Researcher: Which surface of the target, the ribosomal processing cysteine protease Prp from Bacillales, does this nanobody cover?
Target: MIAVEILYDGSNIKGFTVEGHAEYAQYGEDIVCSSVSILTIGTINSIIRMCKKEIKIEQDDGYIQVLLPKSIMKKDEAIILLTSMIYNLKDLEQNYPNNIQVLTK
Starting nanobody: QVQLVESGGGLVQAGGSLRLSCAASGFTTSAVNSYWYRQAPGKEREWVAAISSGRGSTEYADSVKGRFTISRDNAKNTVYLQMNSLKPEDTAVYYCYVILFRAYWGQGTQVTVSA

Computed backbone of the complex, before any changes:
């Protein structure tokens, strides 16, 4: 089971964590792991390109934490991209409720 | 296994040029966005340049625009940063960076620009 937790600073999204995500290279493809990776990593790359800032990433085996700096947390580009990511992750959760959990406020 | 190996740093006089290389293994550089960052002593790491996947559109920080050029050689699986008209303010450790399943940083290459 993969757990995605959305992190907040007040009402603003400041980042997210992904836990239970193993590297794909070990076994080949898992559709839920692939989908989570594309949705989260694609969003991070889009925010970096549009906002031109470092996003803080802490990572360990099966765990990643992504934090936006305060300078971009309130930018429309970041808010829209993260909101889109959350919508797609929640749709994935609905289709695979035993494989992914998405934790929001 | 994903690896990024930077090279080409060194000491150069102001007004000079350097070309940094980031040799990649374990993935195809044209399939992902690649970035250059730099960190001067006592400062936060800052974004310098990006080259997108595919056709390779490029973007630059205002402080390097017109002086630096990011490029990719798909045959060598290598991303470059051509740095011209170097200034003492460009002195930093330069890192290449990608994000795939997790963040991958190179070890960094020192660039020192003397007056």
């Amino acid at each position: 089971m993969i757990a995605v937790e959305i992190l907040y600073d007040g009402s603003n999204i400041k980042g997210f964590t992904v836990e239970g995500h193993a590297e794909y290279a070990q076994y080949g493809e898992d559709i839920v792991c692939s989908s989570v990776s594309i949705l989260t990593i694609g969003t991070i790359n889009s925010i970096i390109r549009m906002c031109k800032k470092e996003i803080k990433i802490e990572q360990d085996d099966g765990y990643i934490q992504v934090l936006l700096p305060k300078s971009i947390m309130k930018k429309d580009e970041a808010i829209i991209l993260l909101t889109s990511m959350i919508y797609n992750l929640k749709d994935l959760e609905q289709n695979y409720p035993n494989n992914i959990q998405v934790l929001t406020k | 296994q994903v690896q990024l190996v930077e090279s080409g740093g060194g000491l150069v006089q102001a007004g000079g040029s350097l070309r940094l290389s980031c040799a990649a293994s374990g993935f195809t550089t044209s399939a992902v966005n690649s970035y250059w960052y730099r960190q001067a002593p006592g400062k936060e790491r800052e974004w310098v340049a990006a080259i997108s996947s595919g056709r390779g559109s490029t973007e630059y920080a205002d402080s390097v625009k017109g002086r630096f050029t990011i490029s990719r050689d798909n045959a060598k699986n290598t991303v470059y940063l051509q740095m011209n008209s170097l200034k003492p303010e460009d002195t930093a450790v330069y890192y290449c960076y990608v994000i795939l399943f997790r963040a991958y940083w190179g070890q960094g290459t020192q660039v020192t620009v003397s007056a």

Modeller: It covers one face of a helix, bearing Ile41, Ile44, Asn45, Ile48 and Arg49, the following loop with Lys52 and Glu54, and a strand with Ile57 and Gln59. Numbering is sequential along each chain, without any antibody scheme. The structures and outcomes here are all computed, so they are plausible but untested by measurement.

Researcher: The first design changes the binder with p.Tyr35Pro in CDR1, p.Glu59Arg in CDR2 and p.Leu100Glu in CDR3. What happens?

Modeller: Predicted binding is greatly reduced, and no reliable pose emerges. Binder Tyr35 hydrogen-bonds to target Asn45 and rests against Ile48 and Arg49, a role proline is unlikely to fill. The new arginine may also repel target Arg49 and Lys52, but the effects cannot be separated.

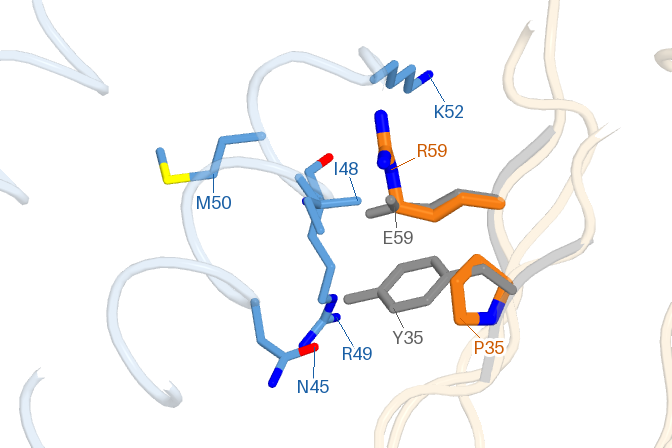
Changes p.Glu59Arg and p.Tyr35Pro on the earlier pose, with old side chains gray, new ones orange and target residues, including Asn45, Arg49 and Lys52, blue. Throughout, dashed lines are the polar contacts of just the one model drawn; a bond that most other predictions lack is treated as absent in the text.

Researcher: What about p.Tyr97Val in CDR3?

Modeller: It comes out far behind the start, with no dependable predicted pose. The tyrosine only grazes target Ile48 and Ile57, so contacts explain little; its ring may support the binder's loop.

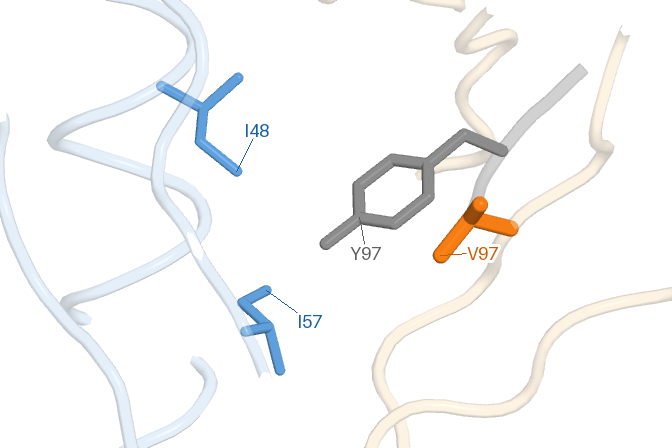
Change p.Tyr97Val near target Ile48 and Ile57.

Researcher: And p.Asn33Asp in CDR1?

Modeller: Predicted binding is much weaker, and the binder's placement becomes uncertain. The asparagine lightly touches target Asn45 and Arg49. An acid might seem to suit that arginine, so the loss is unexplained.

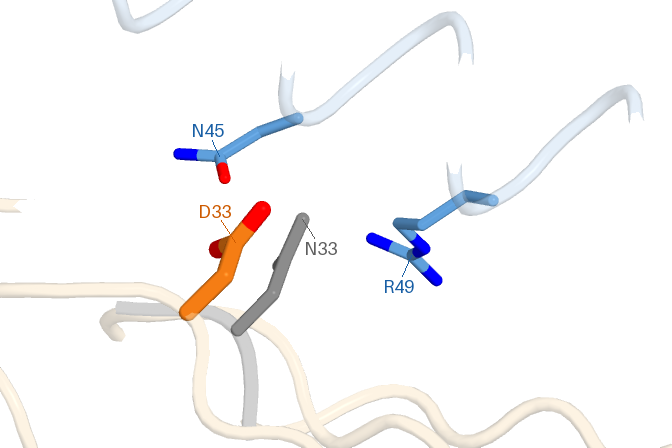
Change p.Asn33Asp near target Asn45 and Arg49.

Researcher: Suppose p.Asn33Asp comes with p.Leu100Asp and p.Phe101Arg in CDR3?

Modeller: Predicted binding is greatly improved, and all three carry forward in the running best. Binder Asp33 now lies against target Asn45, and framework Trp105 gains contact with target Glu54. Position 100 gives up a faint touch on target Ile41, while 101 trades packing on target Tyr24 for glancing contacts with Ser37, Ile41 and Ile64. Since p.Asn33Asp alone fares badly, the CDR3 changes seem to matter, though neither is isolated.

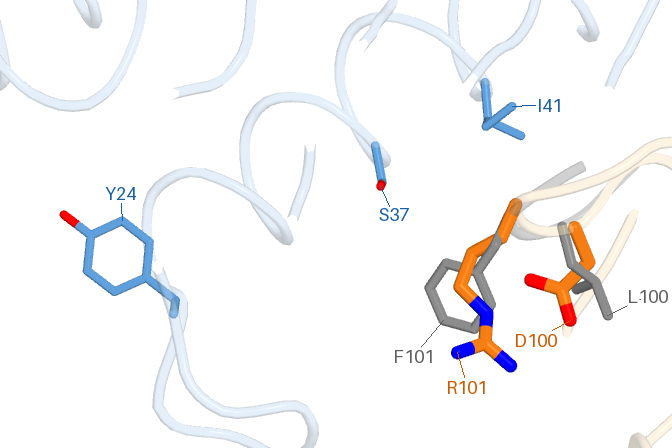
Changes p.Phe101Arg and p.Leu100Asp with target Tyr24, Ser37 and Ile41.

Researcher: From there, what does p.Ala103Leu in CDR3 do?

Modeller: It falls far behind in the prediction. Like alanine, leucine sits against target Ile57 and keeps a backbone hydrogen bond to Gln59. However, binder Ile99 loses target Ile44, and binder Arg102 loses target Gln59 and Asp60. The extra bulk probably displaces the loop.

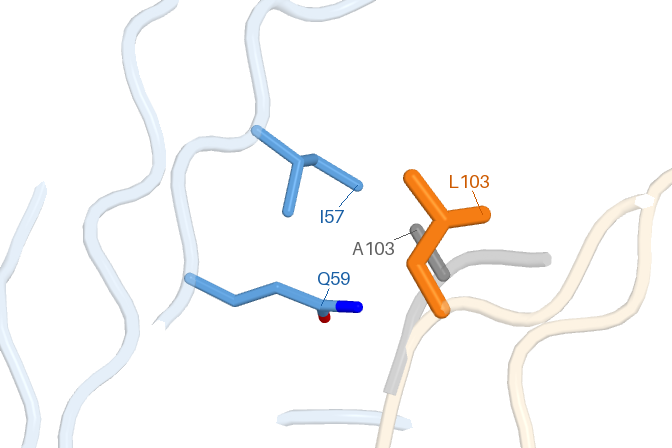
Change p.Ala103Leu with target Ile57 and Gln59.

Researcher: How about p.Thr29Ile and p.Asp33Ile in CDR1, with p.Arg101Tyr?

Modeller: Predicted binding is essentially unchanged, so the running best stays. Binder position 29 still has no lasting contact, Ile33 packs against target Asn45 and Arg49, and Tyr101 meets target Ser37. The charges at 33 and 101 appear dispensable, at least when replaced together.

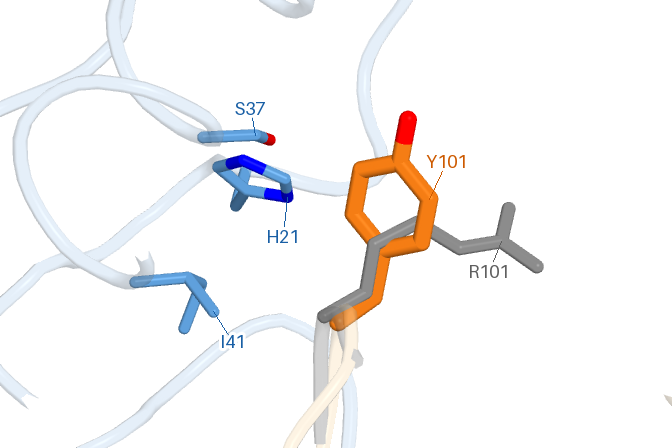
Change p.Arg101Tyr with target His21, Ser37 and Ile41.

Researcher: And p.Ser57Gly in CDR2?

Modeller: It comes out about level in the prediction and is not kept. The serine's hydrogen bond to target Arg49 disappears, so it presumably contributes little, as is common for bonds that compete with water.

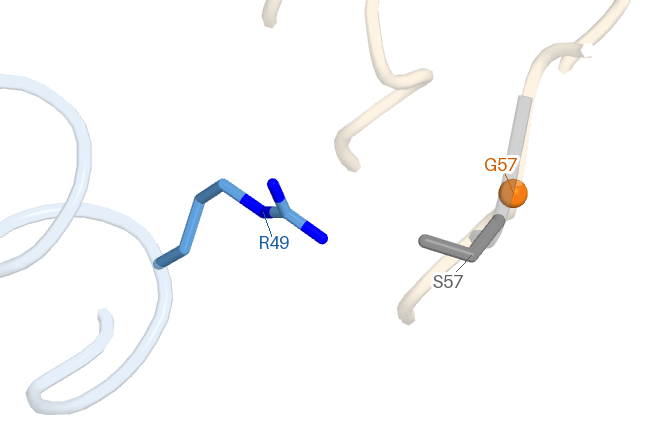
Change p.Ser57Gly near target Arg49.

Researcher: What follows from p.Ala50Asn and p.Glu59Met in CDR2, plus p.Arg101Val?

Modeller: By the model, this design is far less likely to bind and has no settled pose. Binder Ala50 and Glu59 both skim target Arg49, so crowding or losing the nearby negative charge could hurt. The valine's share is unknown.

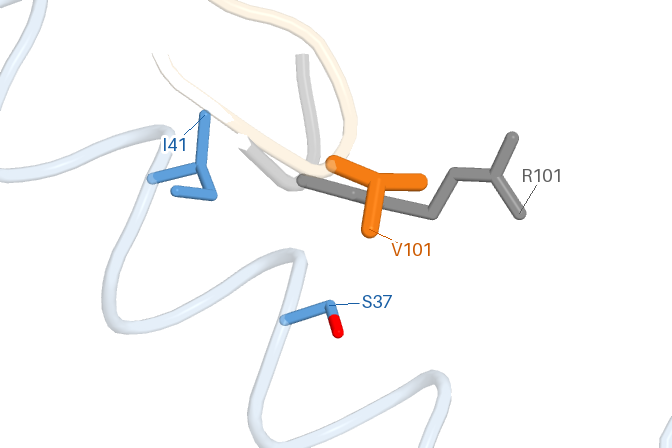
Change p.Arg101Val on the earlier pose, with target Ser37 and Ile41.

Researcher: What does p.Tyr35Asn do alone?

Modeller: Predicted binding is sharply reduced. Asparagine merely brushes target Ile48, giving up the hydrogen bonds to Asn45 and the packing against Arg49. Binder Tyr60, Arg102 and Trp105 lose contacts too, although Trp47 gains target Ile48. A short polar side chain apparently lacks the reach to seat the binder.

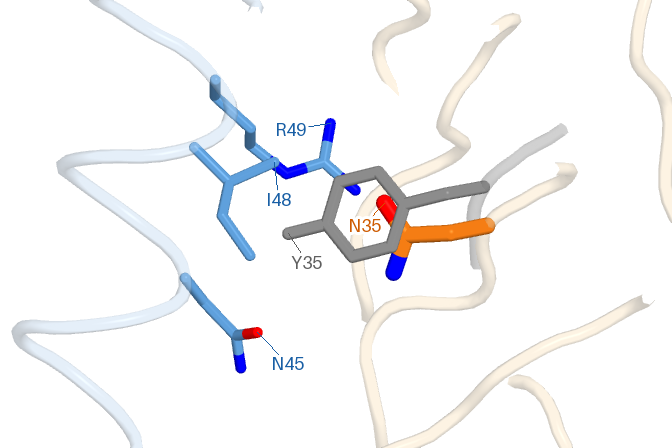
Change p.Tyr35Asn with target Asn45, Ile48 and Arg49.

Researcher: Take p.Asp33Glu with p.Tyr97Asp and p.Arg102Lys in CDR3. How does that fare?

Modeller: It comes out far behind in the prediction. Binder Glu33 gains a salt bridge with target Arg49, but Asp97 leaves target Ile48 and Ile57, and Lys102 lacks arginine's hydrogen bond to the target Asp60 backbone. Binder Tyr35 and Ile99 also lose part of their hold on the helix. The new charge pair does not rescue this combination.

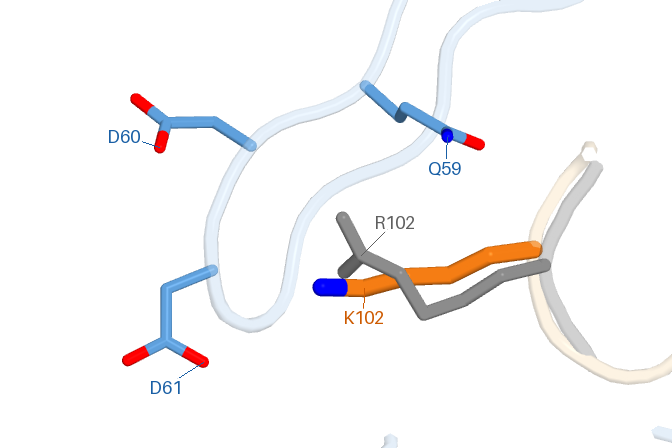
Change p.Arg102Lys with target Gln59, Asp60 and Asp61.

Researcher: And p.Ala103Thr?

Modeller: Predicted binding is much weaker. Threonine retains alanine's contacts with target Ile57 and Gln59, yet binder Arg102 loses its bond to target Asp60. As with leucine, a larger side chain seems to disturb the loop's fit against the strand.

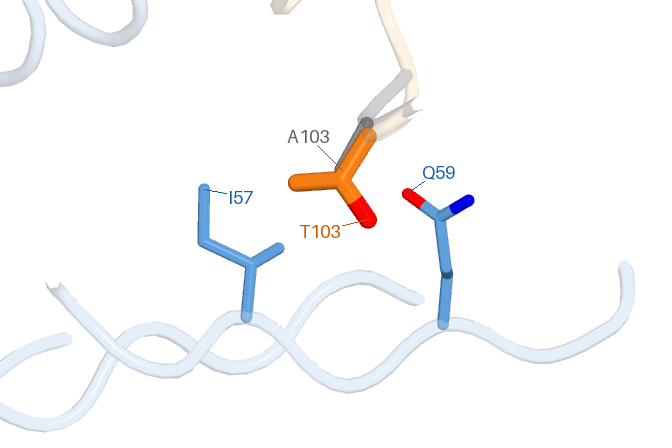
Change p.Ala103Thr with target Ile57 and Gln59.

Researcher: What about p.Thr29Val?

Modeller: Predicted binding is about the same, and threonine stays. Neither side chain holds any contact with the target, which probably explains the indifference.

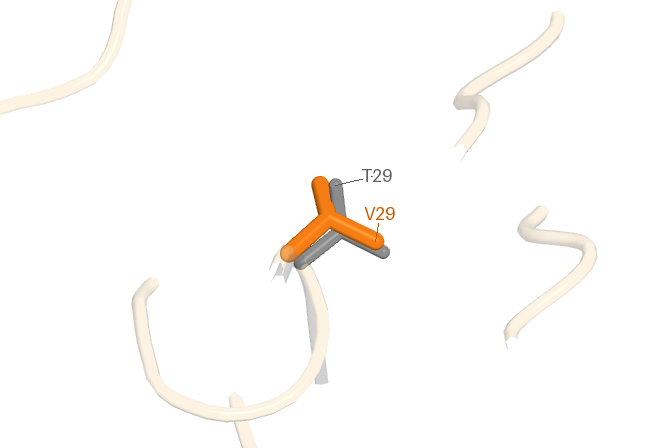
Change p.Thr29Val, with no target residue near enough to draw.

Researcher: How do p.Ser52Tyr in CDR2, p.Glu59Met and p.Arg101Tyr do together?

Modeller: Predicted binding is greatly reduced, leaving no trustworthy pose. Tyrosine at binder position 101 is tolerated in an earlier combination, so suspicion falls on the added bulk at 52 or the lost charge at 59, both beside target Arg49.

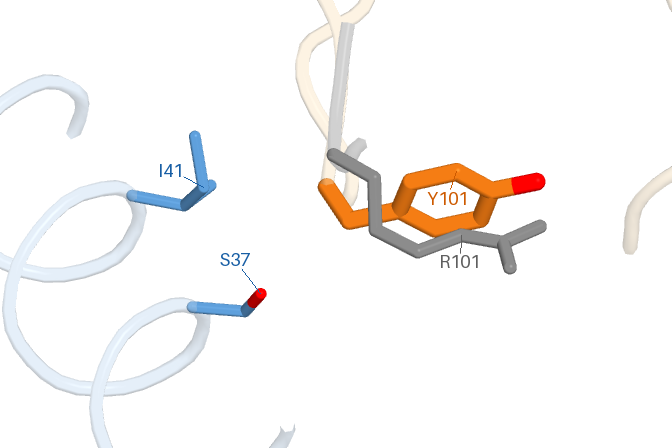
Change p.Arg101Tyr on the earlier pose, with target Ser37 and Ile41.

Researcher: And p.Ser52Asp with p.Arg101His and p.Ala103Leu?

Modeller: This design is much less likely to bind, by the model. Binder Asp52 forms a salt bridge with target Arg49, and His101 grazes target Ile41, but binder Ile99 loses target Ile44 and Ile57. Leucine at 103 is harmful alone and could account for the drop.

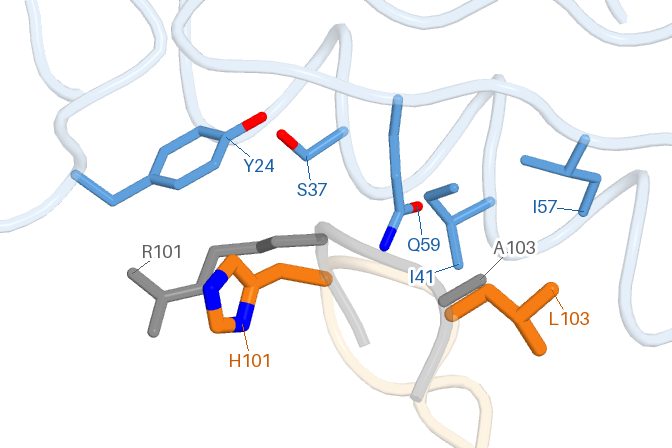
Changes p.Arg101His and p.Ala103Leu with target Ile41, Ile57 and Gln59.

Researcher: What happens with p.Tyr35His, p.Ser52Ala and p.Ser57Thr?

Modeller: Predicted binding is weaker, though not drastically. Histidine keeps one hydrogen bond to target Asn45 and the packing on Ile48, but loses the Asn45 backbone bond and Arg49. Binder Ala52 and Thr57 only skim that arginine, while binder Asp62 gains a salt bridge with target Lys52. The smaller ring may be a partial substitute for tyrosine, though it is not isolated here.

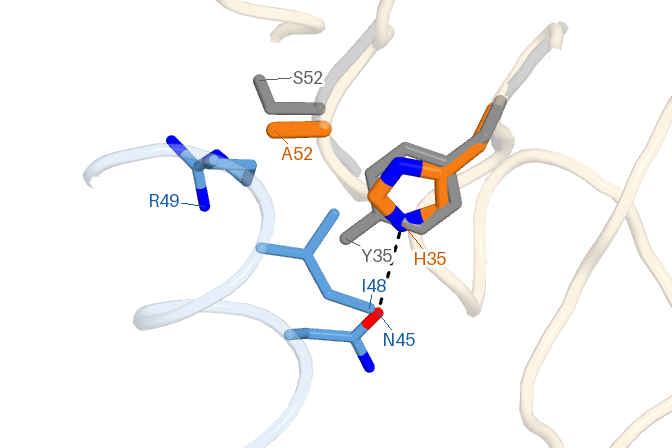
Changes p.Tyr35His and p.Ser52Ala with target Asn45, Ile48 and Arg49.

Researcher: How about p.Tyr35Phe, p.Glu59Trp and, in CDR3, p.Ile99Val?

Modeller: The design lands far behind in the prediction, without a convincing pose. Phenylalanine lacks the hydroxyl for bonding to target Asn45, tryptophan replaces an acid near target Arg49, and valine offers less to target Ile41, Ile44 and Ile57. Any of these could contribute.

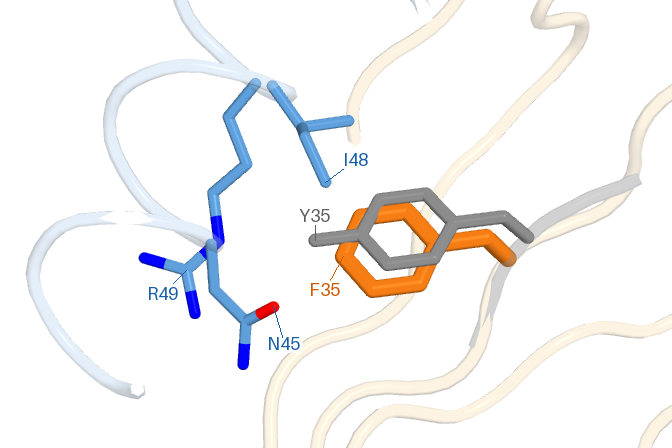
Change p.Tyr35Phe with target Asn45, Ile48 and Arg49.

Researcher: And p.Ile99Leu?

Modeller: Predicted binding is improved, making this the running best. Leucine keeps the contacts with target Ile41, Ile44 and Ile57, and adds packing and a backbone hydrogen bond to Asn45, although binder Asp33 loses its packing there. Moving the side chain's branch outward probably lets the loop settle better against the helix.

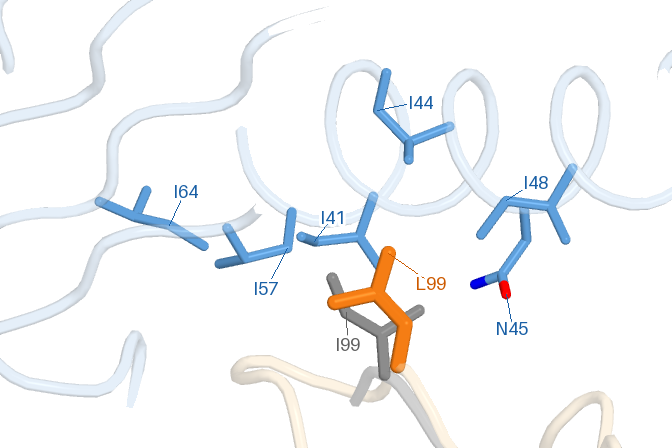
Change p.Ile99Leu with target Ile41, Ile44, Asn45 and Ile57.

Researcher: Which design is best overall?

Modeller: The one carrying p.Asn33Asp, p.Ile99Leu, p.Leu100Asp and p.Phe101Arg. Its predicted binding is far stronger than the start's, with a confidently modelled interface in which binder Glu59 forms a salt bridge with target Arg49 and binder Arg101 rests against target Tyr24.
Final nanobody: QVQLVESGGGLVQAGGSLRLSCAASGFTTSAVDSYWYRQAPGKEREWVAAISSGRGSTEYADSVKGRFTISRDNAKNTVYLQMNSLKPEDTAVYYCYVLDRRAYWGQGTQVTVSA

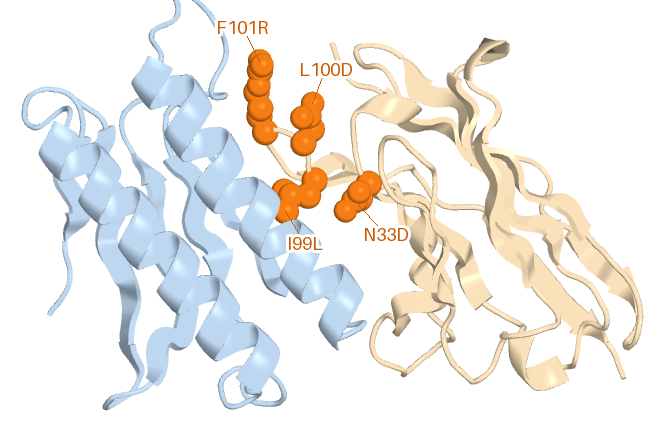
The final complex, target pale blue and binder pale orange, with side chains that differ from the start as orange spheres.

Researcher: So what does this target want from a binder?

Modeller: On the helix, the predictions favor tyrosine at binder position 35, combining a broad ring with hydrogen bonding to target Asn45, and leucine at 99 against the target's isoleucines. Along the strand, they favor a small alanine at 103 and tyrosine at 97, and probably arginine at 102 to reach the target Asp60 backbone. Binder Glu59 looks worth keeping beside target Arg49, although it is never changed alone. Framework Tyr37, Arg45, Trp47, Tyr60 and Trp105 cover target Lys52 and Glu54.

Binder Asp33, Asp100 and Arg101 are favored as a set, with some latitude at 33 and 101, while 29 and 57 tolerate the changes tried. The predictions argue against enlarging 103, shrinking 35 or 97, and counting on an extra salt bridge to target Arg49 to make up for lost packing.